# Fitting a nanobody to CD209 antigen-like protein E

A lysine on a target loop sits at the centre of this site, touched by all three binding loops (CDRs) of the starting nanobody. The target is CD209 antigen-like protein E from Ovalentaria, possibly a single domain of it. All structures and binding effects here are computed estimates that await experimental testing.

Target: CDFFLFLELLCPTHWRYFKTKCYFVSTVKKNWTESRRACISEGADLVIINNHEEQSFVHGMLHKDQNAWIGLTDSLTEGVWMWVDKTPVTKSYWLPGQPNNYRGQDCGEMVQTDSGGKWNDDGCFSQQLWICEK

Starting nanobody: QVQLQESGGGLVQPGGSLRLSCSASGSISSFVSLGWYRQALGKQRELVANITSKGKIYYIDSVKGRFTISRDNAKNMVYLQMNSLKPEDTAVYFCNAIRELEEDYPLDEPYWGQGTQVTVSS

Modelled complex:
């Protein structure tokens, strides 16, 4: 359908359109900071998730055995999880028992569960796929 | 680097007001976030309010309508006007600023003041 082809052309090649934004899942792994820099180099940033529709879409971009960095960290303000735009988390999708406030700099990742996508905290130097939005 | 210094804390009765000030040793117009945190005895530090460089303002629910964050870029000052103070607002209040570093890892750098005590007692 011409309408669907038009929507796909709103985003660069290999980026997926959803609700006025474009999303990209990497094919290589980097730590959180390098992942964020990769998004910024494309005029984007790591994905921010504000509602269930965004959570479902972003989770759906990943294969069942893939985890990926999202734009969430408590390393900038100890004990407070914030998005890359410096807003705090309001609606969350943490795994049960997370975040566990492990010592050091922690970052947020999308992980797979039997009941769908959830957030997990991981050391920010771990190598993961990442998801950008613009 | 940038140094942050809070002032304006003190002892106040319930229902009273205080205005916290935070002076910066350099320009605050370059920060992506300016904010106030508090830590009560035996509790974890919590965000009270912040203002981003794009103008987004956040307050925790317990202070909405009572506290106002503001900035004065010309004076390199950040303020927290606290009205209708309650005993549960008793805490050490910390000024916080975040600068985005384009060429380093990590990309963001936080700065903290040493804190100022606010005590609300009957």
């Amino acid at each position: 359908c011409d309408f669907f082809l038009f929507l796909e052309l709103l985003c660069p090649t290999h980026w997926r359109y959803f609700k006025t934004k474009c999303y990209f899942v990497s094919t290589v792994k980097k730590n959180w900071t390098e992942s964020r820099r990769a998004c910024i180099s494309e005029g984007a940033d790591l994905v921010i998730i504000n509602n269930h529709e965004e959570q479902s879409f972003v989770h759906g971009m990943l294969h069942k055995d893939q985890n990926a960095w999202i734009g969430l960290t408590d390393s900038l303000t100890e004990g407070v999880w914030m998005w890359v735009d410096k807003t705090p988390v309001t609606k969350s999708y943490w795994l049960p028992g997370q975040p566990n406030n492990y010592r050091g700099q922690d970052c947020g990742e999308m992980v797979q569960t039997d009941s769908g996508g959830k957030w997990n905290d991981d050391g920010c130097f771990s190598q993961q796929l990442w998801i950008c939005e613009k | 680097q940038v140094q942050l210094q809070e002032s304006g804390g003190g002892l106040v009765q319930p229902g009273g007001s205080l205005r916290l000030s935070c002076s910066a040793s350099g320009s605050i117009s370059s920060f992506v976030s300016l904010g106030w945190y508090r830590q009560a005895l035996g509790k974890q530090r919590e965000l009270v309010a912040n203002i981003t460089s794009k103008g987004k303002i956040y307050y925790i629910d317990s202070v909405k309508g009572r506290f106002t964050i503001s900035r004065d870029n010309a004076k390199n000052m950040v303020y927290l006007q606290m009205n209708s103070l309650k005993p549960e607002d008793t805490a050490v209040y910390f000024c916080n600023a975040i600068r985005e570093l384009e060429e380093d890892y990590p990309l963001d750098e936080p700065y903290w003041g040493q804190g100022t005590q606010v005590t609300v007692s009957s």

Numbering runs sequentially along each chain, without an antibody scheme. The central lysine is target Lys86, with Leu76, Thr77, Asp85 and Pro88 in the surrounding loops and Arg36 and Arg37 on a nearby helix. Every change is made in the binder.

## 1. Ser33Thr/Leu107Phe

Ser33Thr/Leu107Phe greatly underperforms the starting design in silico. Binder Ser33 originally rests against target Lys86, and Leu107 against target Arg36. The mutant cannot be placed reliably, so crowding by the larger side chains is only a guess.

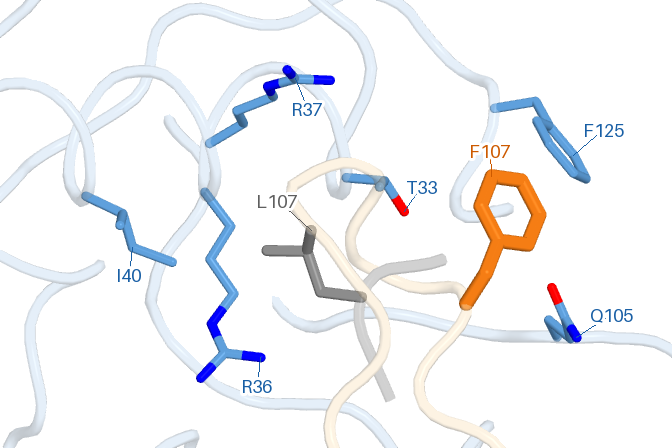
Leu107Phe is overlaid on the earlier pose, with the old side chain gray, the new one orange and target residues, including Arg36 and Arg37, blue. The close-ups each come from a single predicted structure, whose polar contacts are dashed; the text goes by what most predictions agree on, which may be fewer bonds.

## 2. Asp108Glu/Pro110Val

With Asp108Glu/Pro110Val, predicted affinity is much higher, and this mutant becomes the current lead. In CDR3, the longer Glu108 keeps the salt bridges to target Arg36 and Lys86, while Val110 packs against target Leu76, which proline only grazed. Binder Glu100 also gains a bridge to Lys86. Both hydrophobic fit and charge pairing may contribute.

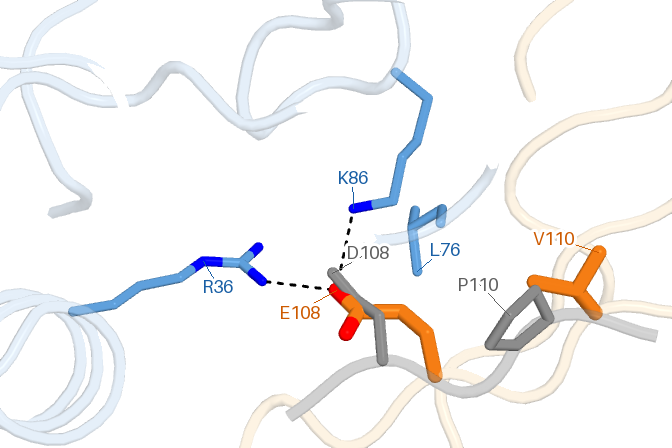
Asp108Glu/Pro110Val is shown with target Arg36, Leu76 and Lys86.

## 3. Val32Leu/Ile98Val

The modelled interface deteriorates sharply with Val32Leu/Ile98Val. Both positions still touch target Lys86, but the shorter Val98 no longer reaches target Leu76. Binder Glu100 also loses its salt bridges, suggesting that even conservative changes can unsettle their neighbours.

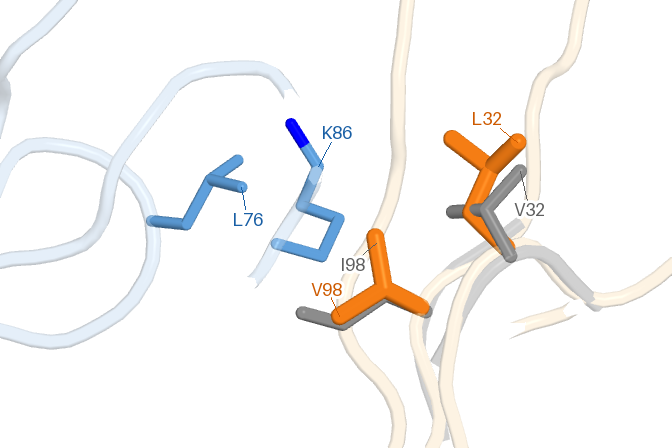
Val32Leu/Ile98Val appears beside target Leu76 and Lys86.

## 4. Ile98Leu/Tyr105Phe

Ile98Leu/Tyr105Phe has far lower predicted affinity than the current lead. In the lead's CDR3, Ile98 contacts target Leu76 and Lys86, and Tyr105 hydrogen-bonds to target Arg37. Altered branching or the missing hydroxyl could matter, but there is no dependable pose to inspect.

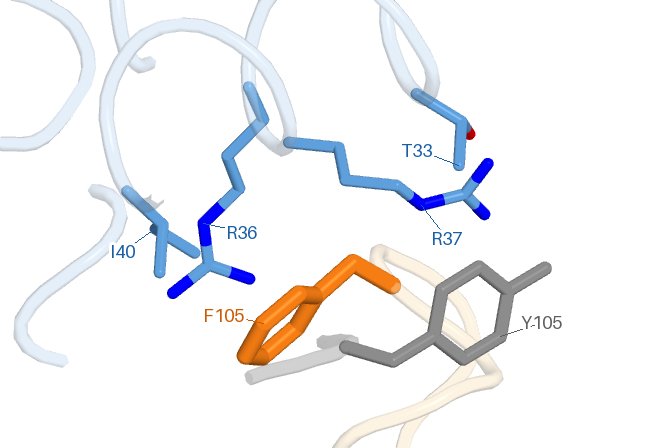
Tyr105Phe is overlaid on the earlier pose near target Arg36, Arg37 and Ile40.

## 5. Lys56Tyr/Pro106Leu

In silico, Lys56Tyr/Pro106Leu underperforms badly. The lead's Lys56, in CDR2, pairs with target Asp85, while its Pro106 lies against target Arg36 and Ile40. Tyrosine cannot supply that positive charge, a plausible cost, although the mutant's placement is uncertain.

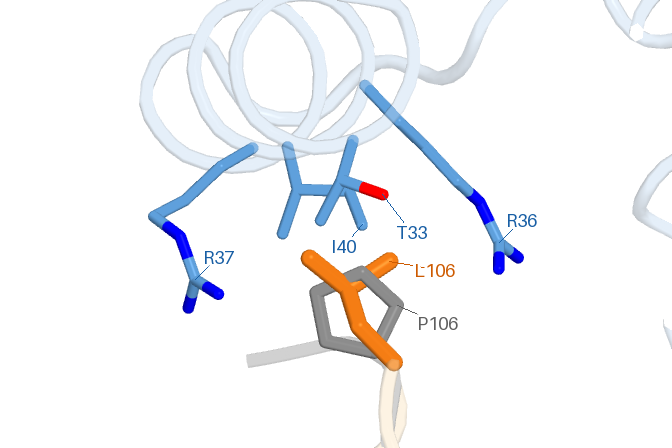
Pro106Leu is drawn with target Thr33, Arg36, Arg37 and Ile40.

## 6. Val32Trp/Glu108Asp

Predicted affinity is much lower for Val32Trp/Glu108Asp, and no convincing pose emerges. Both positions contact target Lys86 in the current lead. Aspartate formed salt bridges in the starting design, so suspicion falls on the bulky tryptophan in CDR1, though the changes are not tested separately.

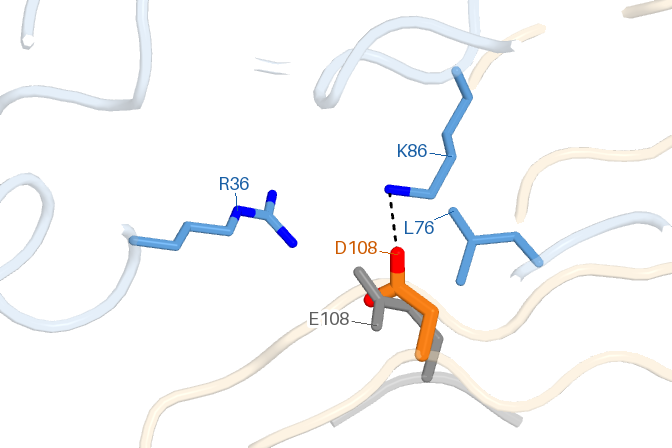
Glu108Asp is shown among target Arg36, Leu76 and Lys86.

## 7. Pro106Ala/Leu107Val

Pro106Ala/Leu107Val outperforms the current lead in silico and replaces it. Ala106 meets target Arg37, whereas proline lay against Arg36 and Ile40. Val107 just brushes Arg37, replacing a leucine that by now had no consistent contact.

Elsewhere, binder Asp104 gains a salt bridge to Arg37 as Tyr105 stops packing there, and binder Leu47 reaches target Met82. The smaller residues may let CDR3 settle differently along the helix.

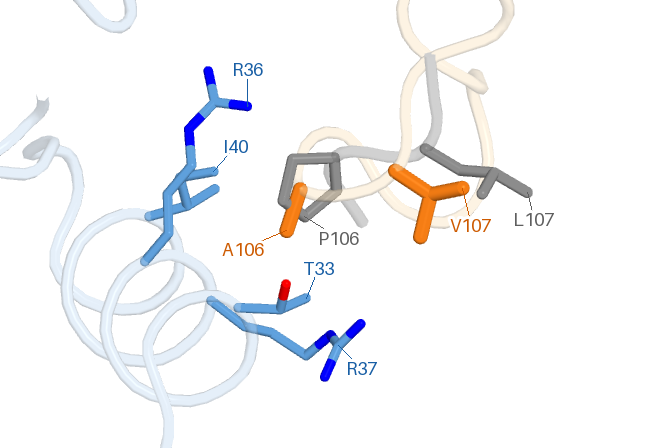
Pro106Ala/Leu107Val appears with target Thr33, Arg36, Arg37 and Ile40.

## 8. Asn50Phe/Val110Pro

With Asn50Phe/Val110Pro, the modelled interface deteriorates severely. Phenylalanine cannot reproduce the hydrogen bond from Asn50, in CDR2, to the backbone of target Lys86, and proline previously made little contact with target Leu76. Either could hurt, but the mutant's pose is too uncertain to tell.

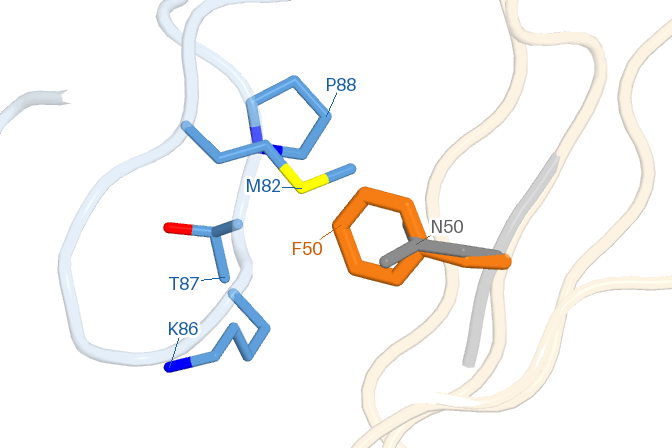
Asn50Phe is overlaid on the earlier pose beside target Met82, Lys86 and Pro88.

## 9. Ser33Gly/Ile98Asn

Ser33Gly/Ile98Asn gives much lower predicted affinity. Gly33 scarcely reaches target Lys86, and polar Asn98 keeps that lysine contact but loses target Leu76. The bridge from binder Lys56 to target Asp85 also disappears. Thinner packing at the centre may loosen the wider interface.

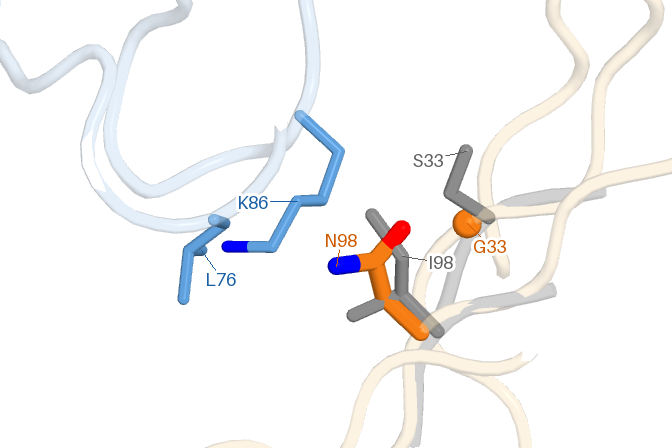
Ser33Gly/Ile98Asn is drawn beside target Leu76 and Lys86.

## 10. Ser33Gln/Thr52Glu

Ser33Gln/Thr52Glu underperforms by a wide margin in silico. Both original side chains are small and sit against target Lys86. An acid beside lysine sounds attractive, but longer residues may not fit; without a trustworthy pose, that remains conjecture.

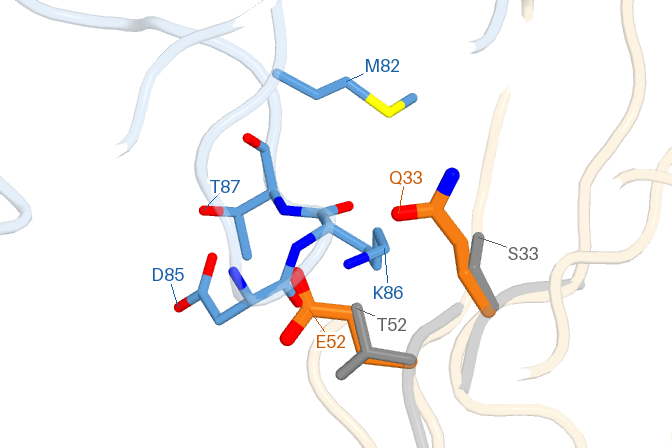
Ser33Gln/Thr52Glu is overlaid on the earlier pose near target Asp85, Lys86 and Thr87.

## 11. Tyr58Trp/Tyr105Pro

The modelled interface improves with Tyr58Trp/Tyr105Pro, and both changes are carried forward. Trp58, in CDR2, keeps the contact with target Pro88. Pro105 retains a backbone hydrogen bond to target Arg36 but gives up tyrosine's contact with target Ile40. A broader ring or a stiffer loop might help, though the contacts alone do not explain the gain.

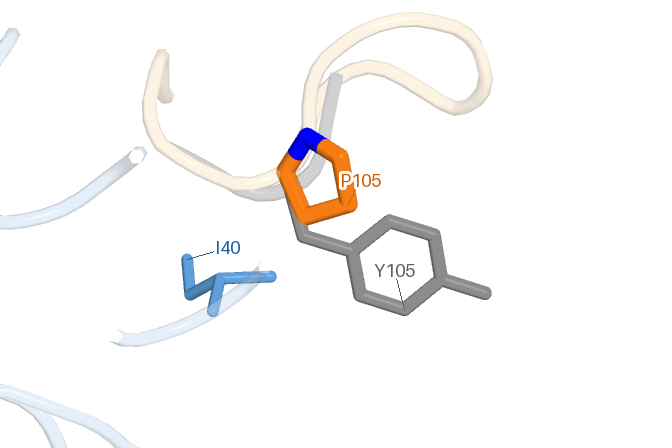
Tyr105Pro is shown with target Ile40.

## 12. Asn50Arg/Ile98Gln

For Asn50Arg/Ile98Gln, predicted affinity is far lower. Arg50 lies against target Met82 instead of bonding to the Lys86 backbone, and Gln98 touches target Leu76 but no longer Lys86. Binder Tyr37 also loses its hydrogen bond to target Thr77, suggesting that the longer side chains displace the framework.

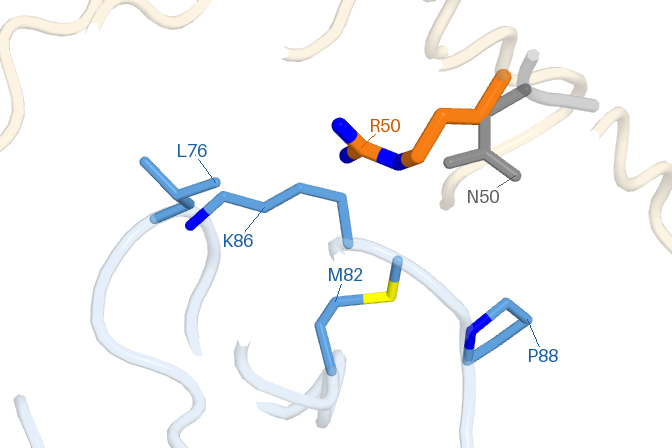
Asn50Arg appears among target Leu76, Met82, Lys86 and Pro88.

## 13. Ser33Tyr/Ala106Val

Ser33Tyr/Ala106Val substantially underperforms the current lead in silico. The larger residues add contacts, Tyr33 with target Met82 and Val106 with target Thr33. However, binder Tyr37 and Asn50 lose their hydrogen bonds, so the extra bulk seems to come at the expense of polar alignment.

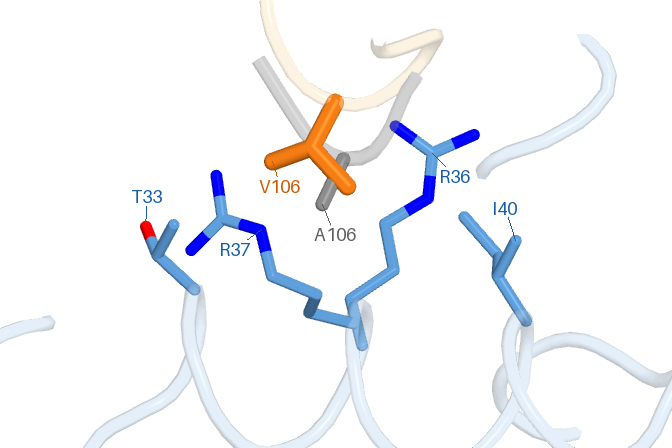
Ala106Val is drawn with target Thr33, Arg36, Arg37 and Ile40.

## 14. Ile98Asp/Glu100Lys

After Ile98Asp/Glu100Lys, the modelled interface deteriorates greatly. Asp98 gains a salt bridge to target Lys86 but abandons Leu76. Lys100 puts a positive charge beside target Arg36, where glutamate formed a bridge. Repulsion and lost packing probably outweigh the new pairing.

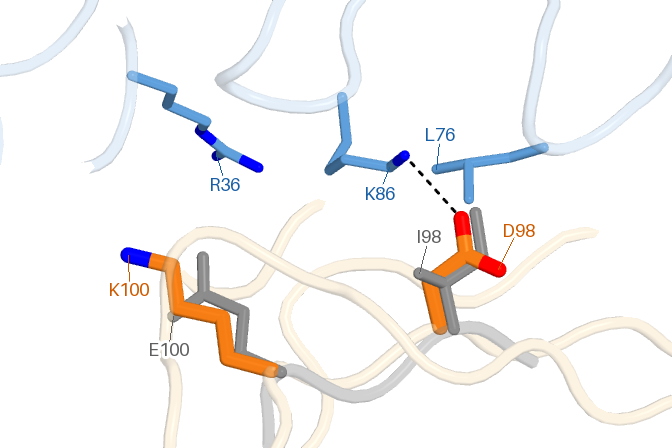
Ile98Asp/Glu100Lys is shown beside target Arg36, Leu76 and Lys86.

## 15. Asp104Leu/Val110Ile

Predicted affinity is lower with Asp104Leu/Val110Ile. Ile110 still meets target Leu76, but Leu104 finds no lasting partner in place of aspartate's bridge to target Arg37. That loss is a plausible cause, although binder Tyr37 also slips off target Val80.

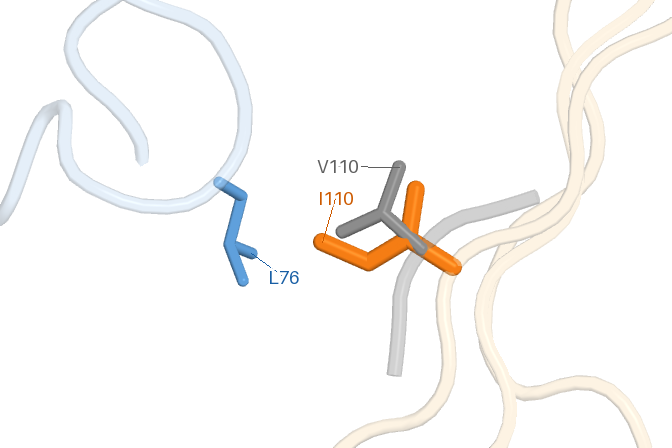
Val110Ile appears next to target Leu76.

## 16. Trp58Phe/Asp104Leu

Trp58Phe/Asp104Leu underperforms in silico. Phe58 keeps target Pro88 and adds Thr90, while Leu104 again forfeits the bridge to target Arg37. The repeated pattern suggests that the acid matters, though neither mutant isolates it.

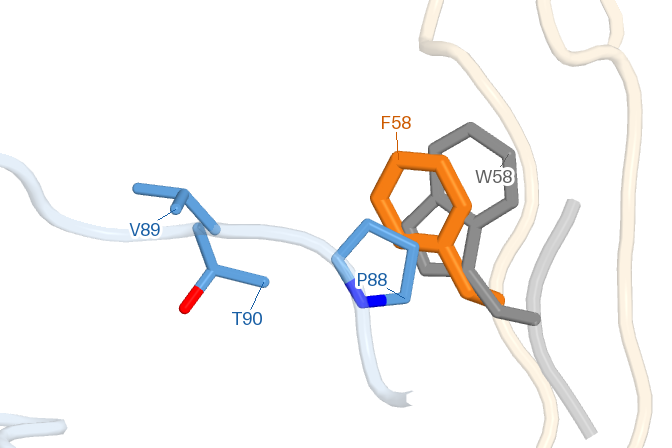
Trp58Phe is drawn with target Pro88, Val89 and Thr90.

## 17. Val32Arg/Ala106Tyr

Val32Arg/Ala106Tyr leaves predicted affinity far lower. In the current lead, Val32 touches target Lys86, and Ala106 fits against target Arg36 and Arg37. Charge repulsion and crowding are reasonable suspects, but no reliable pose is available to check them.

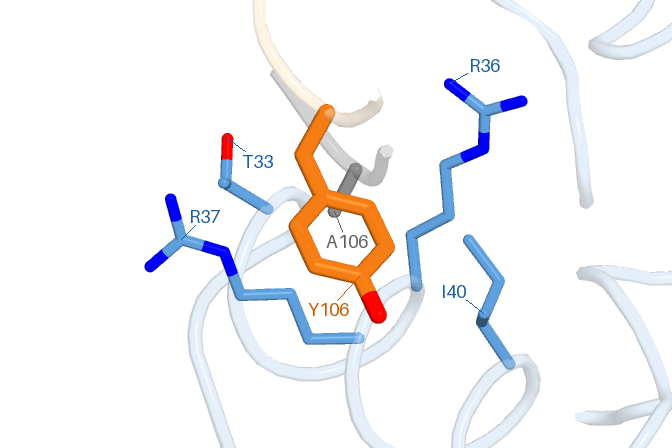
Ala106Tyr is shown with target Thr33, Arg36, Arg37 and Ile40.

## What the target wants

The best design overall is mutant 11, which carries Tyr58Trp/Tyr105Pro/Pro106Ala/Leu107Val/Asp108Glu/Pro110Val. It far outperforms the start in silico, and its interface is confidently predicted.

Final nanobody: QVQLQESGGGLVQPGGSLRLSCSASGSISSFVSLGWYRQALGKQRELVANITSKGKIWYIDSVKGRFTISRDNAKNMVYLQMNSLKPEDTAVYFCNAIRELEEDPAVEEVYWGQGTQVTVSS

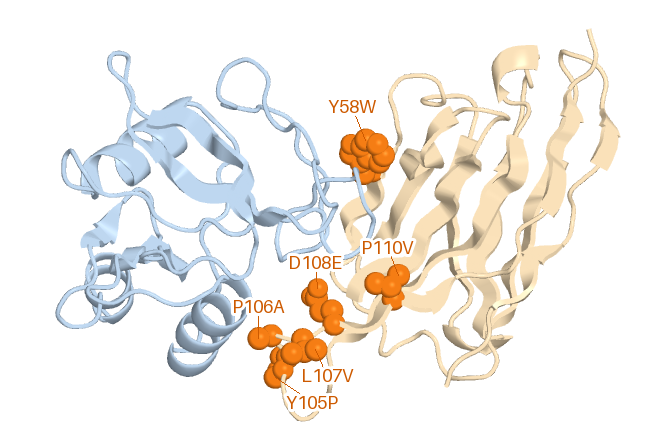
The final complex shows the target in pale blue and the binder in pale orange, with side chains that differ from the start as orange spheres.

The predictions favor a close fit around target Lys86: compact binder residues at 32, 33 and 52, with Asn50 bonding to its backbone. They favor hydrophobic Ile98 and Val110 against target Leu76, and an aromatic ring at 58 against target Pro88. Framework residues complete the surface, with Tyr37 and Trp112 on target Thr77 and Leu47 on target Met82.

They also favor complementary charges: binder Glu100 facing target Arg36, Glu108 bridging Arg36 and Lys86, Asp104 facing Arg37, and Lys56 facing Asp85. Along the target helix, the preferred design places Pro105 and a small Ala106.

The predictions disfavor bulk around the central lysine or at binder position 106, polar replacements for Ile98, and removing or reversing paired charges. Because every mutant combines changes, these preferences for individual positions remain inferences.